# Mutating a minibinder against the aspartate carbamoyltransferase regulatory chain

The target is the aspartate carbamoyltransferase regulatory chain from Methanopyrus.

Target sequence: MIVALKVKRIEMGTVLDHLPPGTAPQIMRILDIDPTETTLLVAINVESSKMGRKDILKIEGKILSEEEANKVALVAPNATVNIVRDYSVAEKFQVKPPERVEGFLRCPNPNCITNDEREPVDTVFVRESKKPLEYRCRYCERTVREDQIRELIRPS

Starting binder: NDNYEVIDLVRYKVFIVKIPGHDKEVTVVVPRDIPNVGVEVKDDAFYVYAGGRVYVFLYRKRQ

Modelled complex:
Amino acid sequence: MIVALKVKRIEMGTVLDHLPPGTAPQIMRILDIDPTETTLLVAINVESSKMGRKDILKIEGKILSEEEANKVALVAPNATVNIVRDYSVAEKFQVKPPERVEGFLRCPNPNCITNDEREPVDTVFVRESKKPLEYRCRYCERTVREDQIRELIRPS
Amino acid sequence: NDNYEVIDLVRYKVFIVKIPGHDKEVTVVVPRDIPNVGVEVKDDAFYVYAGGRVYVFLYRKRQ
């Protein structure tokens, strides 16, 4: 257990572990977490036996739903969710990448109809592969890989 | 620096970042073996520099 997980113990909240280095701020945006409203701890680029290096995000007072946790998989497909209740880890599970993503990602194909501002249609991506993680746009069939997804997530 | 406090632990450097105009703090933990570590606090974000990466933490301005 790294010191970051023991610092400022929380009664209730969520700890996201095994985040790729550099991803913590984007994950906060995906989860609509504002540092002015939520007590946070971020461990940056700490050692990980699983990944070499990782980020950790500790969110006080928020228990992620399954739907919220699965959005994390789009950026951090190997992330571990720790649900904290009564100052201890009550549940621990791996995120699962969603089969279908609607409206959350931008299509990288500039010729896709979803990038035409005159057509009010949201993107739909369908999972092509779990390992490696890949999605295919429903409209133009452009595939996107795990390493491309971070830049395609629409700002909230 | 007036916008953050630094706590030196044996294996880690800890920054307690104060959000301007708010009473919330963000705790940032960085291993001491990471080079080029720094923190910069602005009105709408704070930045953490670590090992050639820049972490940008946006926050909503007080209304």

All structures here, and all gains, losses and neutral effects, are computational estimates rather than measurements.

## The binder's C-terminal loop

Q: The starting binder is the first reference. Its Y59 rests on target P35 and T36, while R60 forms salt bridges with target D34 and E37 and a backbone hydrogen bond to D34. Is predicted binding gained or reduced with Y59R/R60A?

A: Greatly reduced. R59 only grazes target D34 to T36, and A60 touches D34 without a salt bridge. Lost packing and lost charge pairing could both contribute.

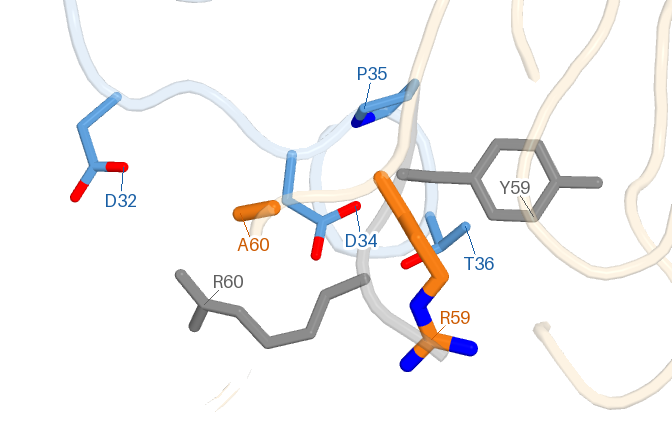
Y59R/R60A beside target D32, D34, P35 and T36, with old side chains gray, new ones orange and target residues blue. Dashes in these pictures mark polar contacts in a single prediction; the text follows the consensus of the predictions, so the two can differ.

Q: Does predicted binding survive R60Y intact, with only the arginine facing target D34 and E37 replaced?

A: No, it weakens sharply. The binder docks differently, and Y60 finds no lasting contact. A neutral ring is probably a poor partner for this acidic patch.

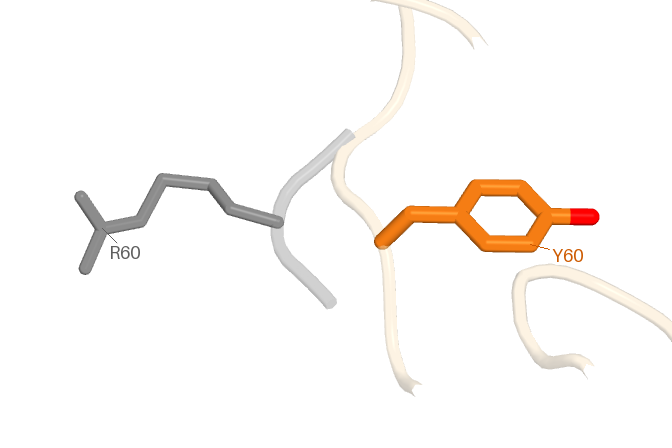
R60Y, with no target residue drawn.

## The binder's strands

Q: Binder V56 brushes target P25 and R29, and F57 lies against P25, M28 and V42. What consequence does V56L/F57I have for modelled binding?

A: It becomes much weaker, with no reliable docking arrangement. Isoleucine may fill that hydrophobic surface less well than a ring, though neither mutation is tested alone.

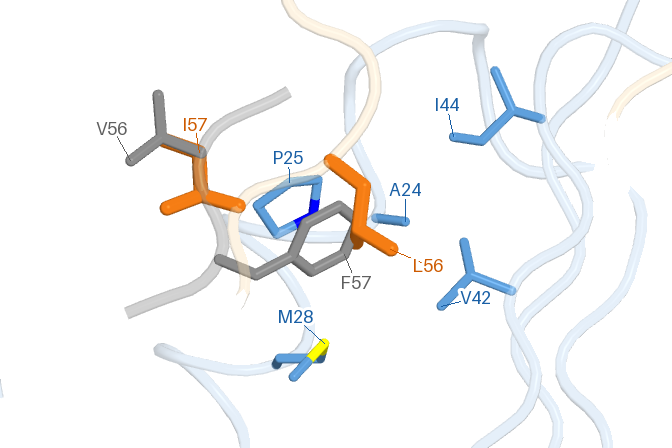
V56L/F57I near target P25, M28, V42 and I44.

Q: Binder V29 contacts target L41 and A43 and pairs its backbone with V42 and I44, while L58 skims R29 and P35. Is predicted binding gained or reduced with V29K/L58I?

A: Heavily reduced, and the binder's placement becomes uncertain. A charge among the nonpolar side chains of the paired strands is a plausible cause, but L58I may share the blame.

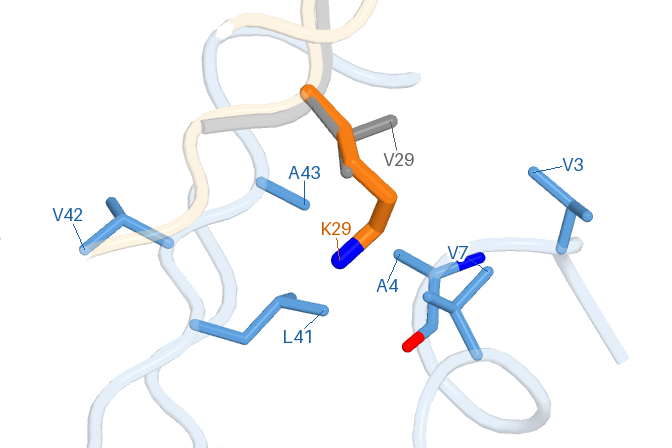
V29K near target V3, L41, V42 and A43.

Q: Binder V30 just reaches target I44. Y55 nestles among target G22, P25, I44 and D55, hydrogen bonding to D55 and the G22 backbone. Does computed binding survive V30L/Y55R intact?

A: No, it falls steeply. The binder shifts, and neither new residue holds a contact. Tyrosine had far more interactions to lose, making its replacement the likelier cause.

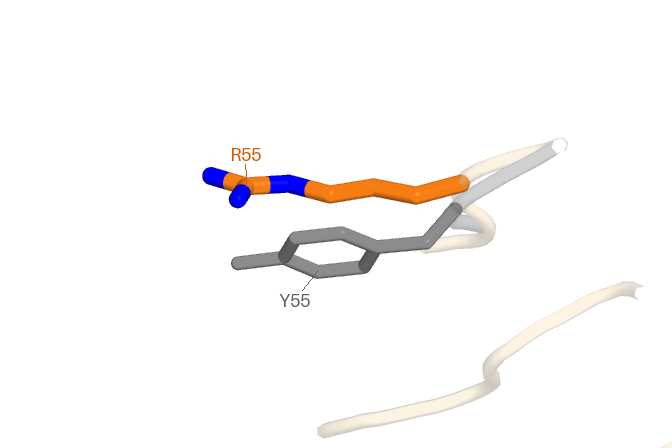
Y55R, with no target residue drawn.

## Facing target D32 to E37

Q: Binder L58 lightly touches target R29 and P35, and Y59 covers P35 and T36. What consequence does L58F/Y59F have for predicted binding?

A: Essentially none, and the reference stays. Both phenylalanines keep the old contacts, suggesting that the hydroxyl of Y59 is dispensable.

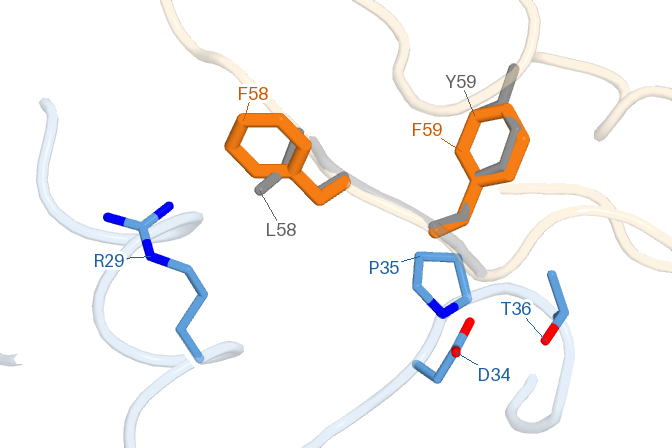
L58F/Y59F beside target R29, D34, P35 and T36.

Q: Is modelled binding gained or reduced with R60V, which replaces the binder's partner for target D34 and E37?

A: Greatly reduced. The binder settles differently, with no persistent contact from V60. Both a large and a small neutral residue now fare badly here, pointing to a need for positive charge.

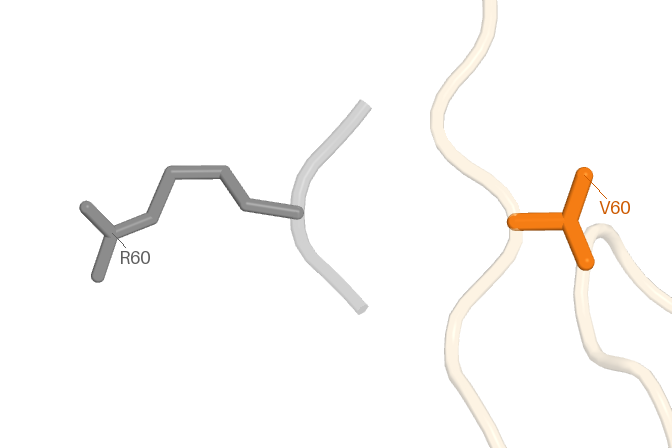
R60V, with no target residue drawn.

Q: Does predicted binding survive Y59M intact, without the ring that lies on target P35 and T36?

A: Yes, about intact, so the reference stands. M59 covers the same residues, and binder R60 trades target E37 for D32. A flexible nonpolar chain can apparently substitute for the ring.

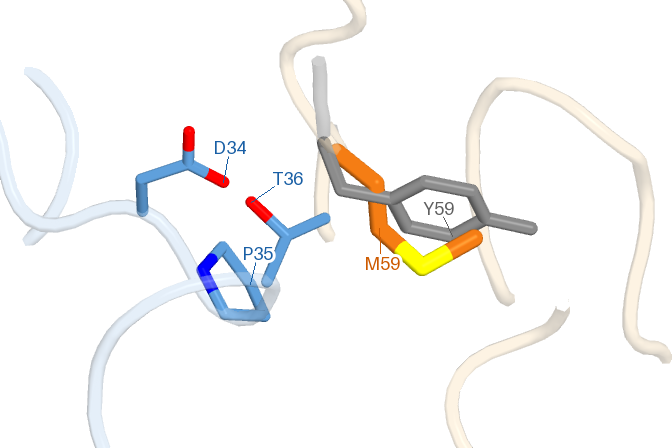
Y59M beside target D34, P35 and T36.

Q: R60K changes the binder side chain that pairs with target D34 and E37. What consequence does it have for computed binding?

A: It becomes stronger, and this mutant is the new reference. K60 forms a salt bridge with target D32, lies against D34 and keeps the backbone hydrogen bond. Retaining the charge probably matters, but the contacts do not show why lysine beats arginine.

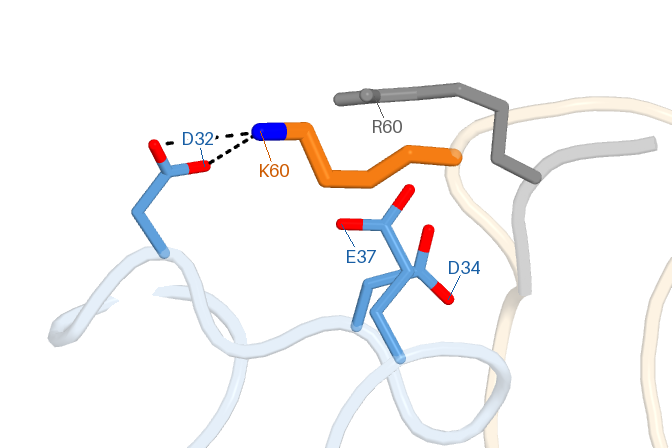
R60K beside target D32, D34 and E37.

## The rim and the contacts near target P25 and P35

Q: Binder D33 forms a salt bridge with target R53 but sits near the like-charged E47. Is predicted binding gained or reduced with D33E?

A: Neither; it is about the same, and D33 stays. The longer acid keeps both the attraction and the likely repulsion.

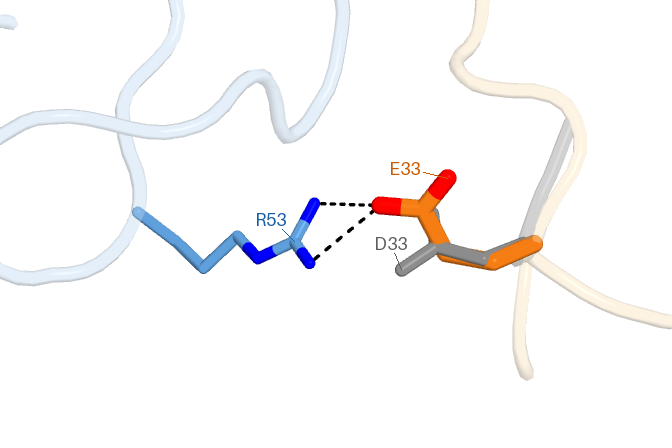
D33E beside target R53.

Q: Binder L58 makes only glancing contact with target R29, D34 and P35. Does modelled binding survive L58A intact?

A: Yes, with no real change, and the reference remains. A58 merely brushes P35, so this side chain seems to contribute little.

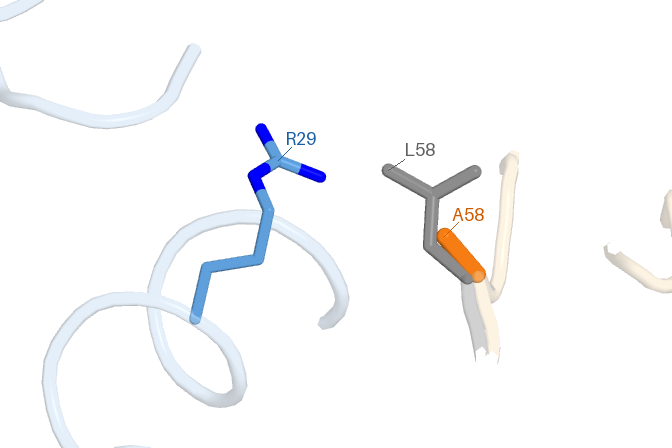
L58A near target R29.

Q: Binder Y55 combines packing around target P25 and I44 with hydrogen bonds to G22 and D55. What consequence does Y55M have for predicted binding?

A: It becomes far weaker, and no dependable complex emerges. This single mutation isolates the tyrosine's importance. Methionine is nonpolar, but offers neither a flat ring nor a hydroxyl.

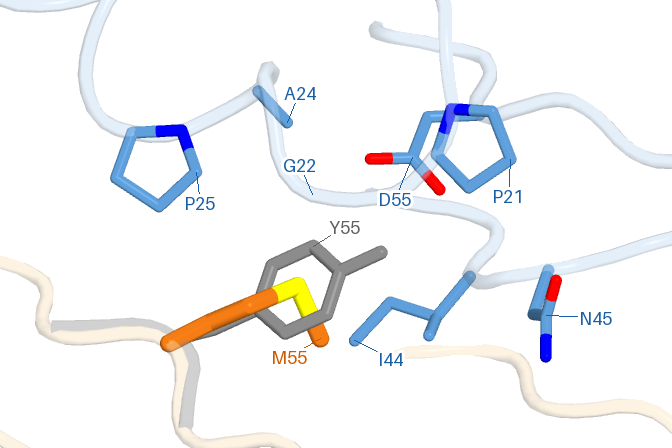
Y55M near target G22, P25, I44 and D55.

Q: Is computed binding gained or reduced with Y59I, at the binder position resting on target P35 and T36?

A: Reduced. I59 hardly reaches T36. Binder L58 moves against target R29, but I19 loses T36 and K60 loses its backbone bond to D34. Short, branched isoleucine may lack the reach of tyrosine, phenylalanine and methionine.

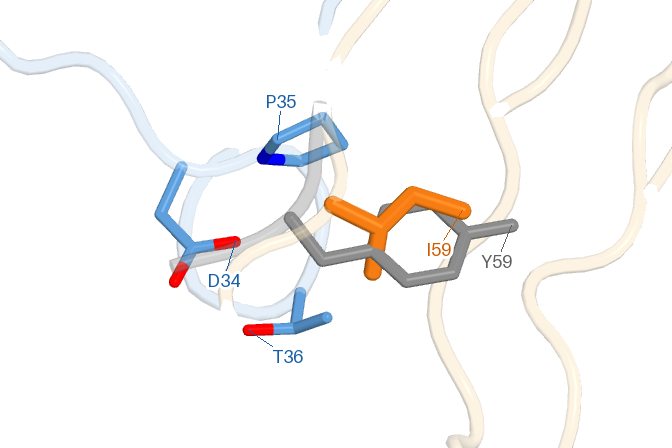
Y59I beside target D34, P35 and T36.

Q: Binder I19 leans on target P35 and T36, and Y55 fills the site beside target G22 and D55. Does predicted binding survive I19V/Y55D intact?

A: No, it drops sharply, leaving the docking unresolved. Aspartate removes the ring and would put a negative charge near the target's own D55. That could be enough, so the effect of I19V is unknown.

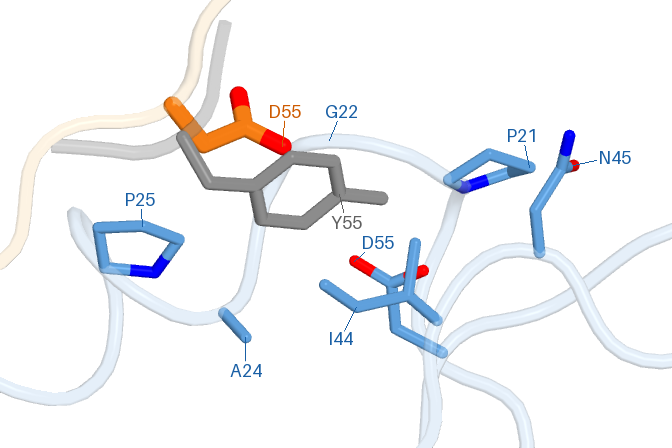
Y55D near target G22, P25, I44 and D55.

## The paired strand and its surroundings

Q: Binder V6 has no regular contact with the target, while V26 touches P35 and L40. What consequence does V6E/V26T have for modelled binding?

A: It becomes stronger, and this mutant becomes the reference. E6 makes no lasting contact either, T26 retains only L40, and binder V30 now sits against target I44. The strand may seat better, but the contacts neither clearly explain the gain nor assign it to one mutation.

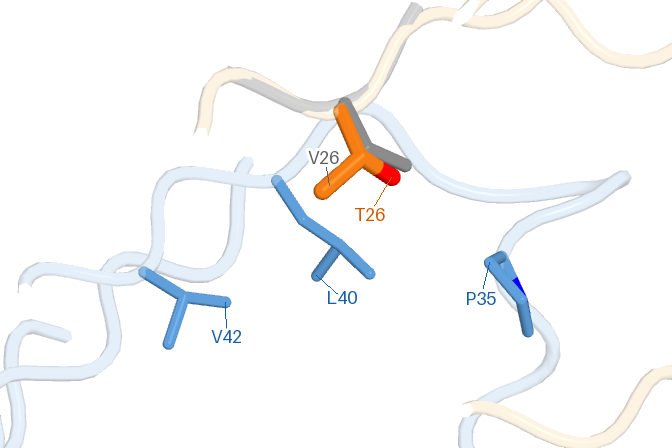
V26T beside target P35, L40 and V42.

Q: Binder E5 grazes target K6, and E25 pairs its backbone with L40. Is predicted binding gained or reduced with E5D/E25Q?

A: Neither appreciably, so the reference holds. Q25 keeps the backbone bond. D5 adds a backbone bond with target V7 and a salt bridge with R9, and binder V10 meets target V3. Extra contacts need not bring a predicted gain.

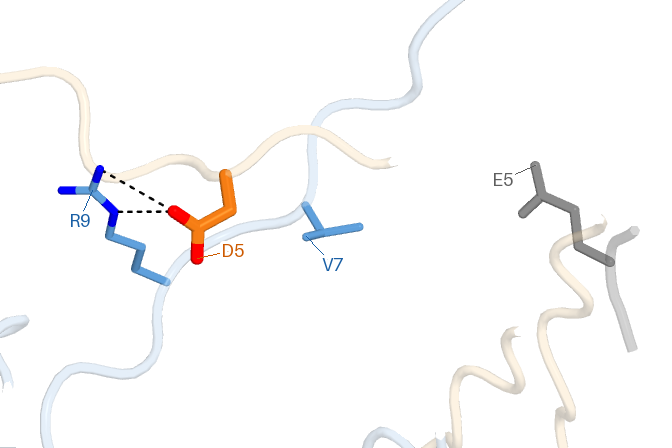
E5D beside target V7 and R9.

Q: Binder R62 only skims target D34. Does computed binding survive R62H intact?

A: Yes, much as before, and the mutation is not kept. H62 has no stable contact, suggesting that charge matters far less here than at position 60.

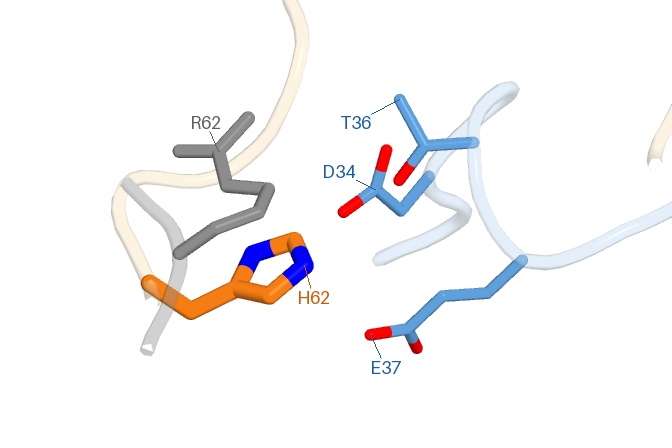
R62H near target D34, T36 and E37.

Q: Binder V30 rests against target I44. What consequence does V30F have for predicted binding?

A: Practically none, and valine stays. F30 touches the same residue, so the added bulk seems tolerated but unrewarded.

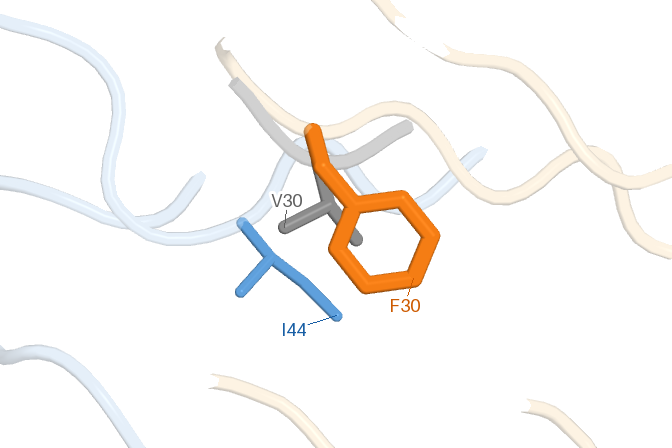
V30F beside target I44.

Q: Binder Y12 lightly contacts target V46, as V56 does P25 and R29. Is modelled binding gained or reduced with Y12M/V56E?

A: Neither; it is roughly level, and the reference is retained. Both new residues remain marginal, and E56 forms no salt bridge with target R29.

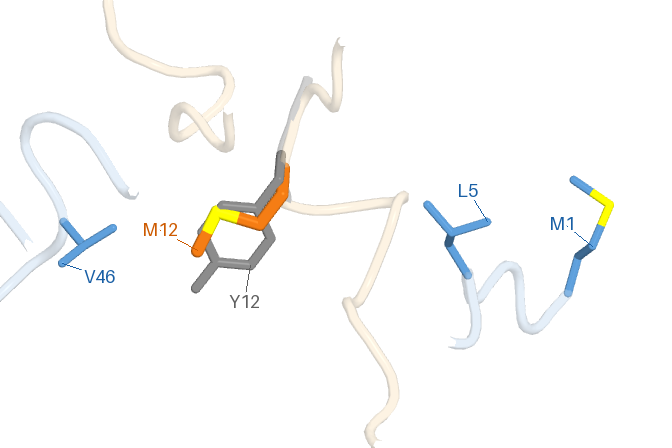
Y12M near target M1, L5 and V46.

## What the target wants

The best design carries V6E/V26T/R60K and is predicted to bind far better than the start.

Final binder: NDNYEEIDLVRYKVFIVKIPGHDKETTVVVPRDIPNVGVEVKDDAFYVYAGGRVYVFLYKKRQ

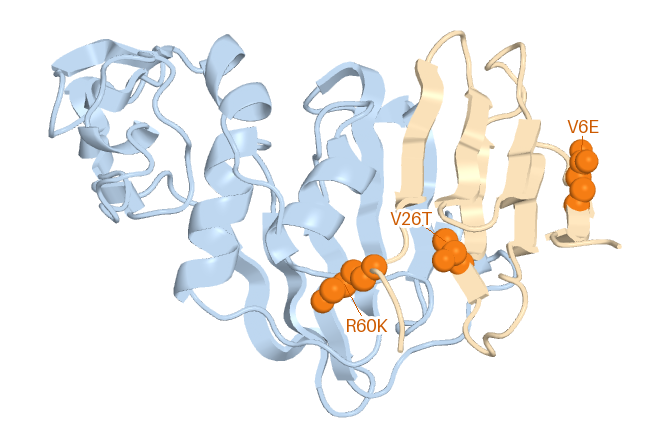
The final complex, with the target pale blue, the binder pale orange and the side chains that differ from the start as orange spheres.

The predictions favor a binder strand whose residues 25, 27 and 29 pair with the backbone of target L40, V42 and I44, with a nonpolar V29 against L41 and A43. Beside it, they favor tyrosine at 55, packing on target P25 and I44 and hydrogen bonding to G22 and D55. F57 over target P25, M28 and V42 also looks worth keeping, although it and V29 are changed only in double mutants.

Along target D32 to E37, the models prefer a positive charge at binder 60, ideally lysine, and tyrosine, phenylalanine or methionine at 59 to cover P35 and T36. E6 and T26 are favored as a pair. Positions 5, 12, 30, 33, 56, 58 and 62 each accept at least one substitution with little predicted effect.

The calculations argue against neutral residues at 60, isoleucine at 59, replacing Y55 and, less certainly, putting a charge at 29.